# Fitting a minibinder to a helical surface of a DUF1878 protein

A surface that mixes oily and polar side chains poses two problems at once: a binder must cover the hydrocarbon closely, yet supply partners for any polar groups it shields from water. The site considered here, on a DUF1878 family protein from Halobacillus, was of this kind, a largely helical stretch with leucine and valine set among histidine, asparagine and tyrosine.

Target sequence: MEREDSYKDLHFQVHLLLNVKEMKHYPFTQMVIKHGLTEAEYLETIRLFEELEHTYEQDQEDGLIDHSPLLIHFAGMLCYKMPVEATIMAMYEENIHPSLTDRLLKLIRI

Starting binder, a 65-residue helical miniprotein: MTNKERLKKLLKDMEENKEELDKLVDKLMKTKEGRQEMIEAAQEGGPEFDEDFAEVLIELLKNFQ

Predicted structure:
Amino acid sequence: MEREDSYKDLHFQVHLLLNVKEMKHYPFTQMVIKHGLTEAEYLETIRLFEELEHTYEQDQEDGLIDHSPLLIHFAGMLCYKMPVEATIMAMYEENIHPSLTDRLLKLIRI
Amino acid sequence: MTNKERLKKLLKDMEENKEELDKLVDKLMKTKEGRQEMIEAAQEGGPEFDEDFAEVLIELLKNFQ
Repeated sequence: MEREDSYKDLHFQVHLLLNVKEMKHYPFTQMVIKHGLTEAEYLETIRLFEELEHTYEQDQEDGLIDHSPLLIHFAGMLCYKMPVEATIMAMYEENIHPSLTDRLLKLIRI
Repeated sequence: MTNKERLKKLLKDMEENKEELDKLVDKLMKTKEGRQEMIEAAQEGGPEFDEDFAEVLIELLKNFQ
């Protein structure tokens, strides 16, 4: 009936929506849905967050004090559909990698 | 019981009804008629629909066309 790729994205987006109970507590998830991320784009975004969280933790253990490369990496790799600052704020509000996102927010604002 | 009524019942406790809800939603999404039934259920609203949830669901289904 429909193109398989279009239906697959609808299926993903509807089921992601069904997995949240109250939309106001899930601002990052809202952005994923409202900006129309495909499942692949969503998973790549999640992997980016995980990679940067690991890098941030390692950099802190190594005594690194300049974390600007984390923001550069995040901004350069983030899905084009997602505005950089709004995404970091939404992650922070949804409590996704809060140590990392707090650091990224401070880097943007300073 | 209509699909719309069954959808509303399952949404009252989405955690408890997750498997059955997923199956119904998958069935309804397959056809234009089923997607329209979901739109109408969300537009009618009620205590089982969070307002933001209903708004996003309607937009997703309408824009799929």

All structures and outcomes came from computational prediction, and none was confirmed by experiment. Each variant was made from, and compared with, the best design up to that point, called the parent.

## 1. Lys30Glu

Consider first Lys30Glu, which left predicted binding about the same. In binder helix 2, lysine and glutamate alike only grazed target Tyr7, so the position probably lay too near the rim for its charge to matter. The parent was kept.

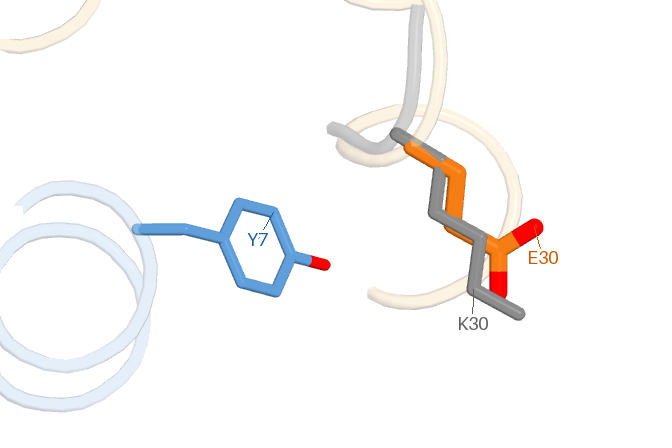
Lys30Glu beside target Tyr7, with the old side chain gray, the new one orange and target residues blue. Throughout, dashed lines are the polar contacts of just the one model drawn; the discussion ignores those that don't recur across predictions.

## 2. Lys18Leu

One change was made to the binder, Lys18Leu, and the predicted outcome was a steep decline. Lys18, in helix 2, had formed a hydrogen bond with target Asn19, which a hydrocarbon side chain cannot do. That loss may explain why the variant could not be placed reliably on the target. Lysine stayed.

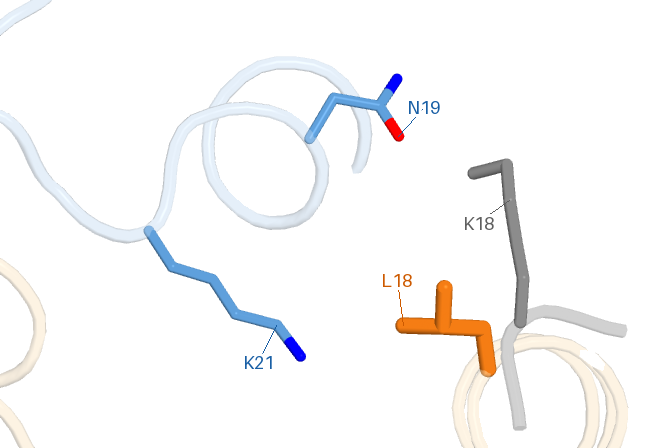
Lys18Leu with target Asn19 and Lys21.

## 3. Asp22Gln and Phe53Val

Introducing Asp22Gln with Phe53Val improved predicted binding. In helix 2, glutamine lay against target His15 as aspartate had. In helix 4, Phe53 had covered target Leu17 and Leu18, whereas valine met Val20 and Met23. Binder Asp50 and Val56 gained contacts with target Glu22 and Met23, respectively, and the backbone of binder Phe64 formed a hydrogen bond with target Arg3, although binder Leu60 left target Val14.

The smaller side chain may have let helix 4 settle differently, but neither replacement could be credited alone. Both passed into the new parent.

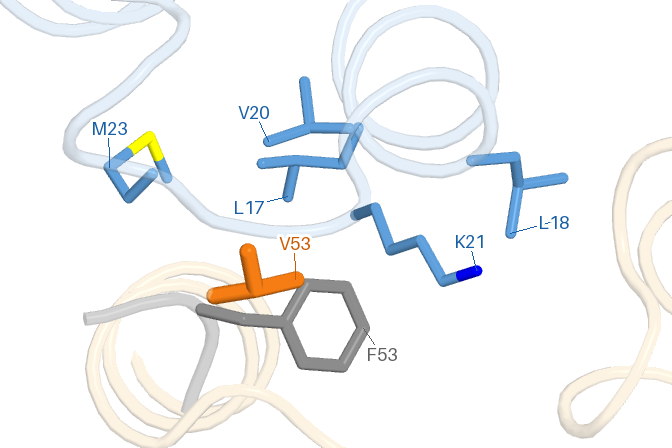
Phe53Val among target Leu17, Leu18, Val20, Lys21 and Met23.

## 4. Leu60Ile

Take next Leu60Ile, which helped predicted binding. This helix 4 residue kept its contact with target Gln13 and exchanged Ile33 for Leu10, while binder Leu57 lost target Val14. Isoleucine is the same size as leucine but branches nearer the backbone, so the gain plausibly came from shape. The variant became the parent.

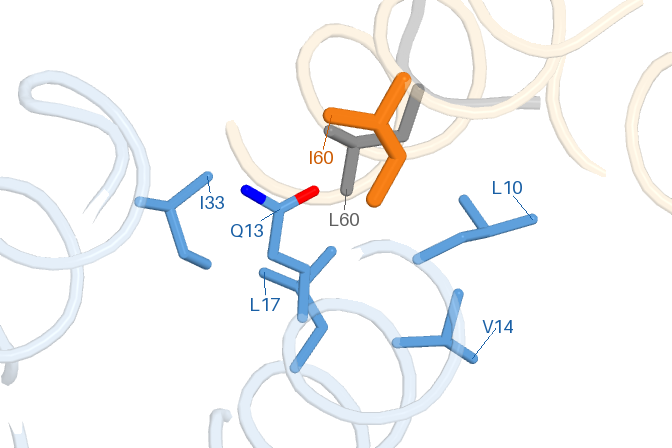
Leu60Ile among target Leu10, Gln13, Val14, Leu17 and Ile33.

## 5. Met29Ile

The binder received Met29Ile, and predicted binding fell sharply. From helix 2, methionine had spanned target Tyr7, Leu10, His11 and Val14; isoleucine reached only Leu10 and His11. Neighboring contacts shifted, and binder Asp26 lost its hydrogen bond to target His15. A long, flexible chain apparently fitted here better than a short, branched one. Methionine was retained.

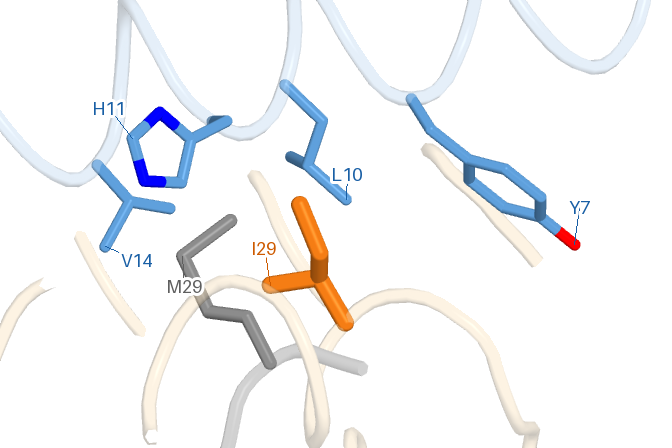
Met29Ile with target Tyr7, Leu10, His11 and Val14.

## 6. Arg35Asn

Introducing Arg35Asn gave much weaker predicted binding, with no dependable model of the complex. Arg35, in helix 3, had sat near target Arg3, so removing its positive charge might have been expected to help. The contacts did not explain the result, and arginine stayed.

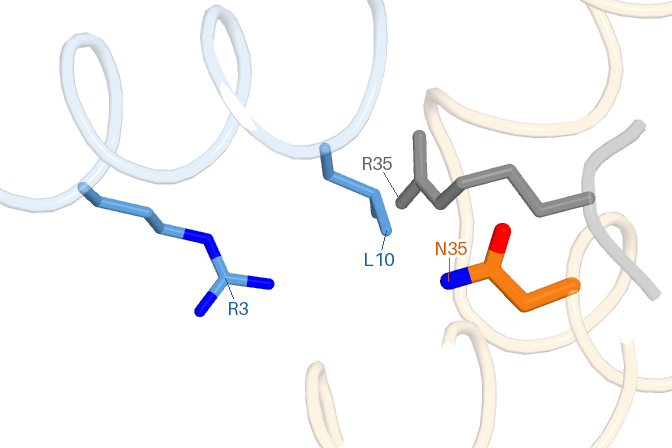
Arg35Asn near target Arg3 and Leu10.

## 7. Phe64His

Now consider Phe64His, which badly hurt predicted binding. At the end of helix 4, phenylalanine had rested against target Arg3, Ser6, Tyr7 and Leu10. Histidine kept Tyr7 and Leu10 and formed a hydrogen bond with Ser6, but lost Arg3, including the backbone hydrogen bond. Binder Met14 and Leu21 also left target Leu18. The new polar contact seemingly could not repay the loss of a larger, nonpolar ring, and the parent stood.

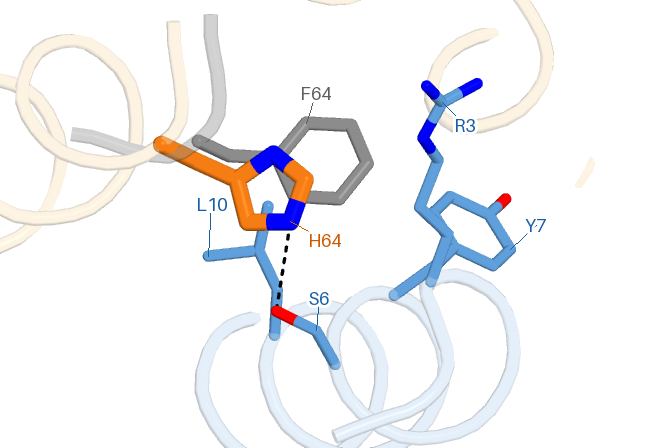
Phe64His with target Arg3, Ser6, Tyr7 and Leu10.

## 8. Asp26Lys and Asp50Phe

Two changes were made, Asp26Lys and Asp50Phe, and the predicted outcome was a large decline, with no trustworthy placement. Asp26, in helix 2, had formed hydrogen bonds with target His11 and His15. Asp50, in a loop, had touched target Glu22 and bonded to the backbone of Met23. Neither new side chain can accept hydrogen bonds as a carboxylate does, so either could have been responsible. Both aspartates stayed.

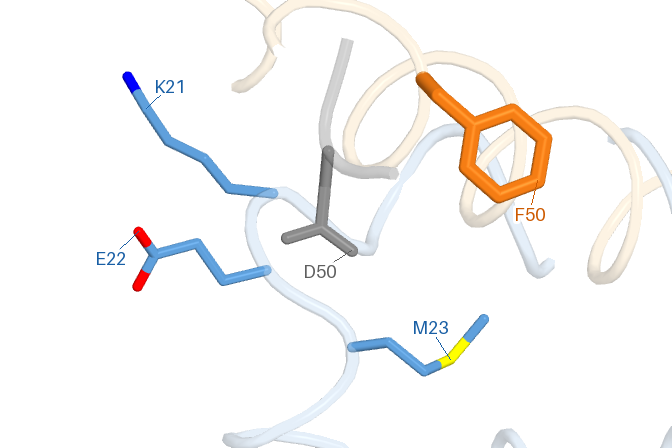
Asp50Phe near target Lys21, Glu22 and Met23, with the variant laid onto the parent's pose.

## 9. Met29Phe

Introducing Met29Phe greatly weakened predicted binding and left the binder's position uncertain. A rigid ring presumably could not follow methionine's path among target Tyr7, Leu10, His11 and Val14. Together with the isoleucine variant, this suggested that hydrophobicity alone was insufficient here. The parent was unchanged.

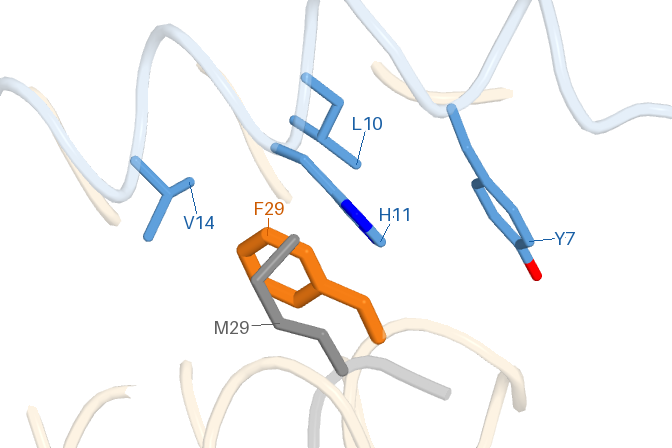
Met29Phe with target Tyr7, Leu10, His11 and Val14.

## 10. Ile60Ala

Turn to Ile60Ala, which was predicted to harm binding severely. Isoleucine had pressed against target Leu10 and Gln13, which alanine scarcely reached. A new contact between binder Val53 and target Leu17 did not compensate. The position seemed to need bulk as well as shape, and isoleucine was kept.

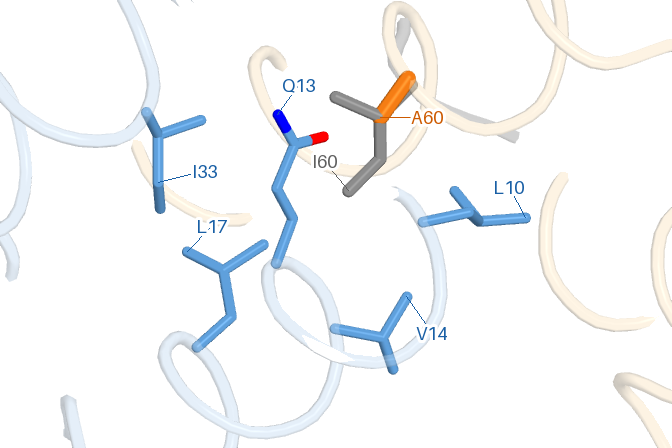
Ile60Ala among target Leu10, Gln13, Val14, Leu17 and Ile33.

## 11. Asp26Asn and Met38Thr

The binder received Asp26Asn and Met38Thr, and predicted binding dropped steeply, with no reliable arrangement of the partners. Asparagine keeps aspartate's size but lacks its charge, which could weaken the bonds to target His11 and His15. Met38, in helix 3, had only brushed target Val14 but may have supported the binder's fold. The effects could not be separated, and neither replacement was kept.

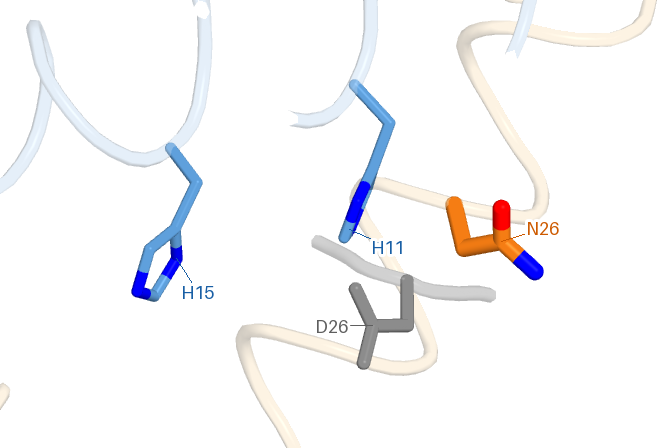
Asp26Asn with target His11 and His15.

## 12. Met14Gln and Phe64Ser

Introducing Met14Gln with Phe64Ser produced a large predicted decline. Met14, in a binder loop, had lain against target Leu18; glutamine only skimmed Leu18, Asn19 and Lys21. Serine kept Leu10 alone of the target residues that Phe64 had covered, and binder Met29 lost target Tyr7. Both replacements gave up nonpolar surface, a likely cost that could not be divided between them. The parent stood.

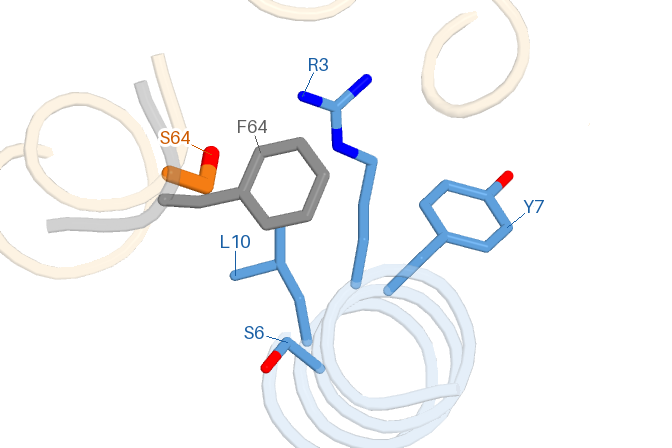
Phe64Ser with target Arg3, Ser6, Tyr7 and Leu10.

## 13. Val53Tyr

Consider Val53Tyr, which strongly hurt predicted binding and yielded no credible complex. Valine had fitted against target Val20 and Met23. Tyrosine may have crowded them, but since the starting design had accommodated phenylalanine, the difficulty could also have been placing a hydroxyl on a nonpolar patch. Valine stayed.

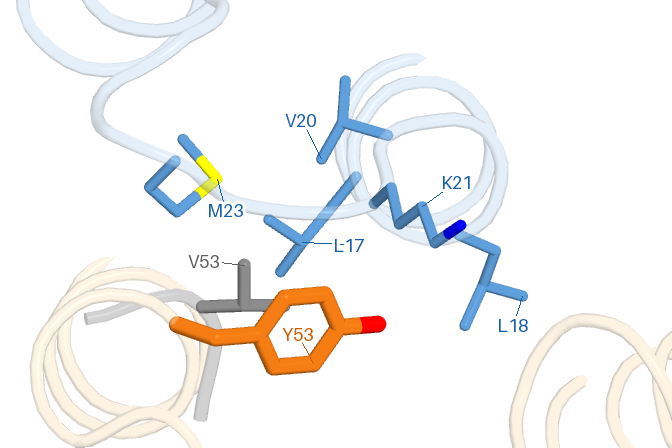
Val53Tyr among target Leu17, Leu18, Val20, Lys21 and Met23.

## 14. Lys18Leu and Lys30Phe

Two changes were made, Lys18Leu and Lys30Phe, and the predicted outcome was far poorer binding, with no well-defined placement. Lys18Leu removed the hydrogen bond to target Asn19 and had already been damaging alone. Little could therefore be learned about phenylalanine at position 30, beside target Tyr7. Both lysines were retained.

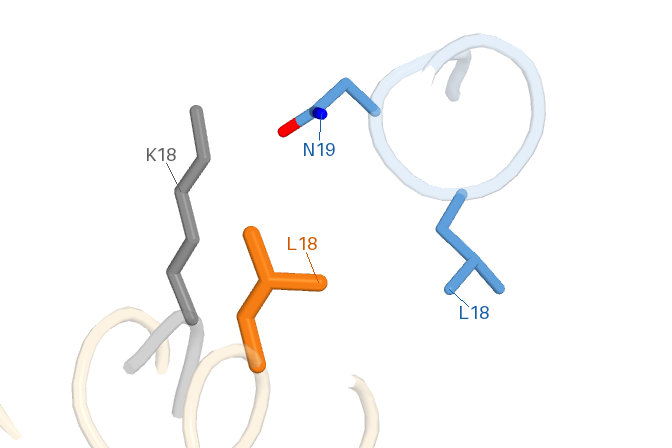
The binder's Lys18Leu with target Leu18 and Asn19.

## 15. Lys12Glu

Introducing Lys12Glu improved predicted binding. In helix 1, neither side chain made lasting contact with the target. Elsewhere, binder Leu57 and Ile60 both came against target Val14, while binder Asp50 drew close to the like charge of target Glu22. Better burial of Val14 may have contributed, but the contacts did not show how the remote replacement acted. This variant became the parent.

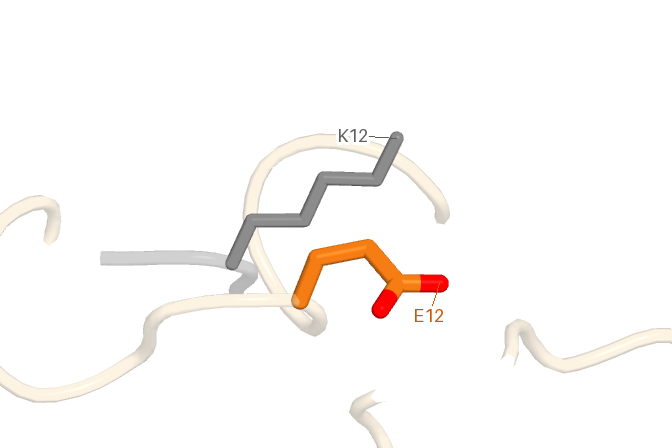
Lys12Glu, with no target residue close enough to be drawn.

## 16. Asp50Phe and Val53Tyr

Take Asp50Phe together with Val53Tyr, a pair that markedly hurt predicted binding. Phenylalanine removed the like-charge pairing with target Glu22, but also the hydrogen bond to the Met23 backbone, and found no stable contact. Tyrosine kept target Met23 and traded Val20 for Leu17. Binder Ile60 moved from target Leu10 and Val14 to Ile33, and binder Leu61 lost Leu10, suggesting that helix 4 had shifted. Val53Tyr had been harmful alone, so the share due to Asp50Phe remained unknown. Neither was kept.

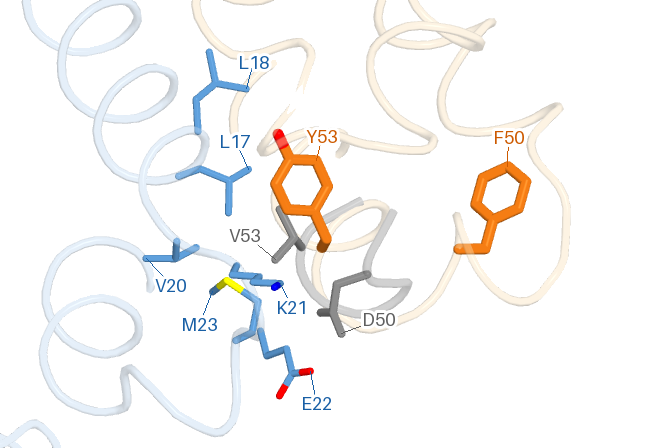
Val53Tyr and Asp50Phe with target Leu17, Leu18, Val20, Lys21, Glu22 and Met23.

## 17. Glu48Pro

The binder received Glu48Pro, and predicted binding declined sharply, leaving the complex uncertain. Glu48 had no persistent target contact to lose. Proline restricts the backbone and may have distorted the loop that also carried binder Asp50. Glutamate stayed.

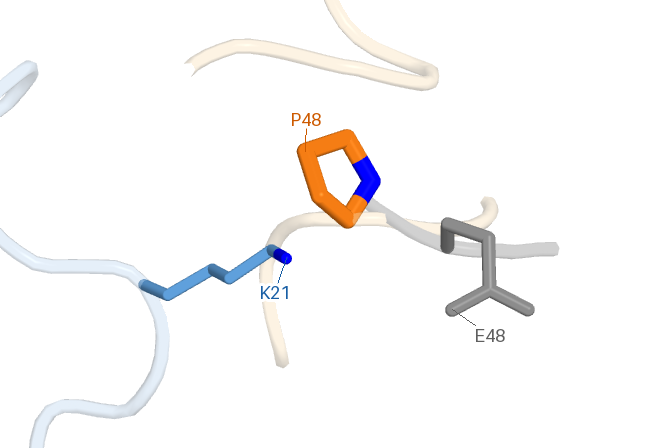
Glu48Pro near target Lys21.

## The resulting design

The best design was variant 15, which carried Lys12Glu, Asp22Gln, Phe53Val and Leu60Ile. It was predicted to bind far better than the starting binder, and its interface was modelled with confidence.

Final sequence: MTNKERLKKLLEDMEENKEELQKLVDKLMKTKEGRQEMIEAAQEGGPEFDEDVAEVLIEILKNFQ

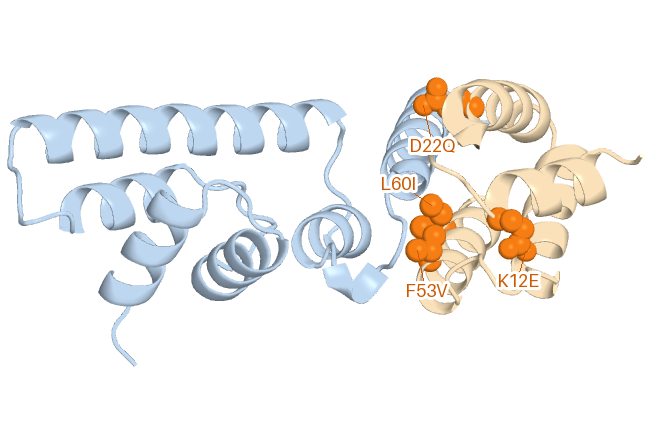
The final complex, with the target pale blue, the binder pale orange and the side chains that differ from the start as orange spheres.

## What the target asked of a binder

The predictions favored closely fitted nonpolar side chains along binder helices 2 and 4. Position 29 preferred flexible methionine across target Tyr7, Leu10, His11 and Val14. Position 60 preferred isoleucine against target Leu10, Gln13 and Val14, and position 64 a phenylalanine ring over Ser6, Tyr7 and Leu10. Valine at position 53 suited target Val20 and Met23, though its gain was shared with Gln22. Binder Met14, Leu21 and Val25 covered target Leu18, while Val56 and Leu57 covered Leu17.

Around this core, the predictions favored keeping polar partners: binder Lys18 for target Asn19 and, less certainly because they were never replaced alone, Asp26 for target His11 and His15 and Asp50 for the Met23 backbone. Glutamate at binder position 12 and arginine at 35 were preferred for reasons the contacts left unclear.

The predictions disfavored isoleucine or phenylalanine at binder position 29, alanine at 60, a smaller polar residue at 64, tyrosine at 53, leucine at 18 and proline at 48. Hydrocarbon appeared to help only where its shape matched the surface and it displaced no useful hydrogen bond.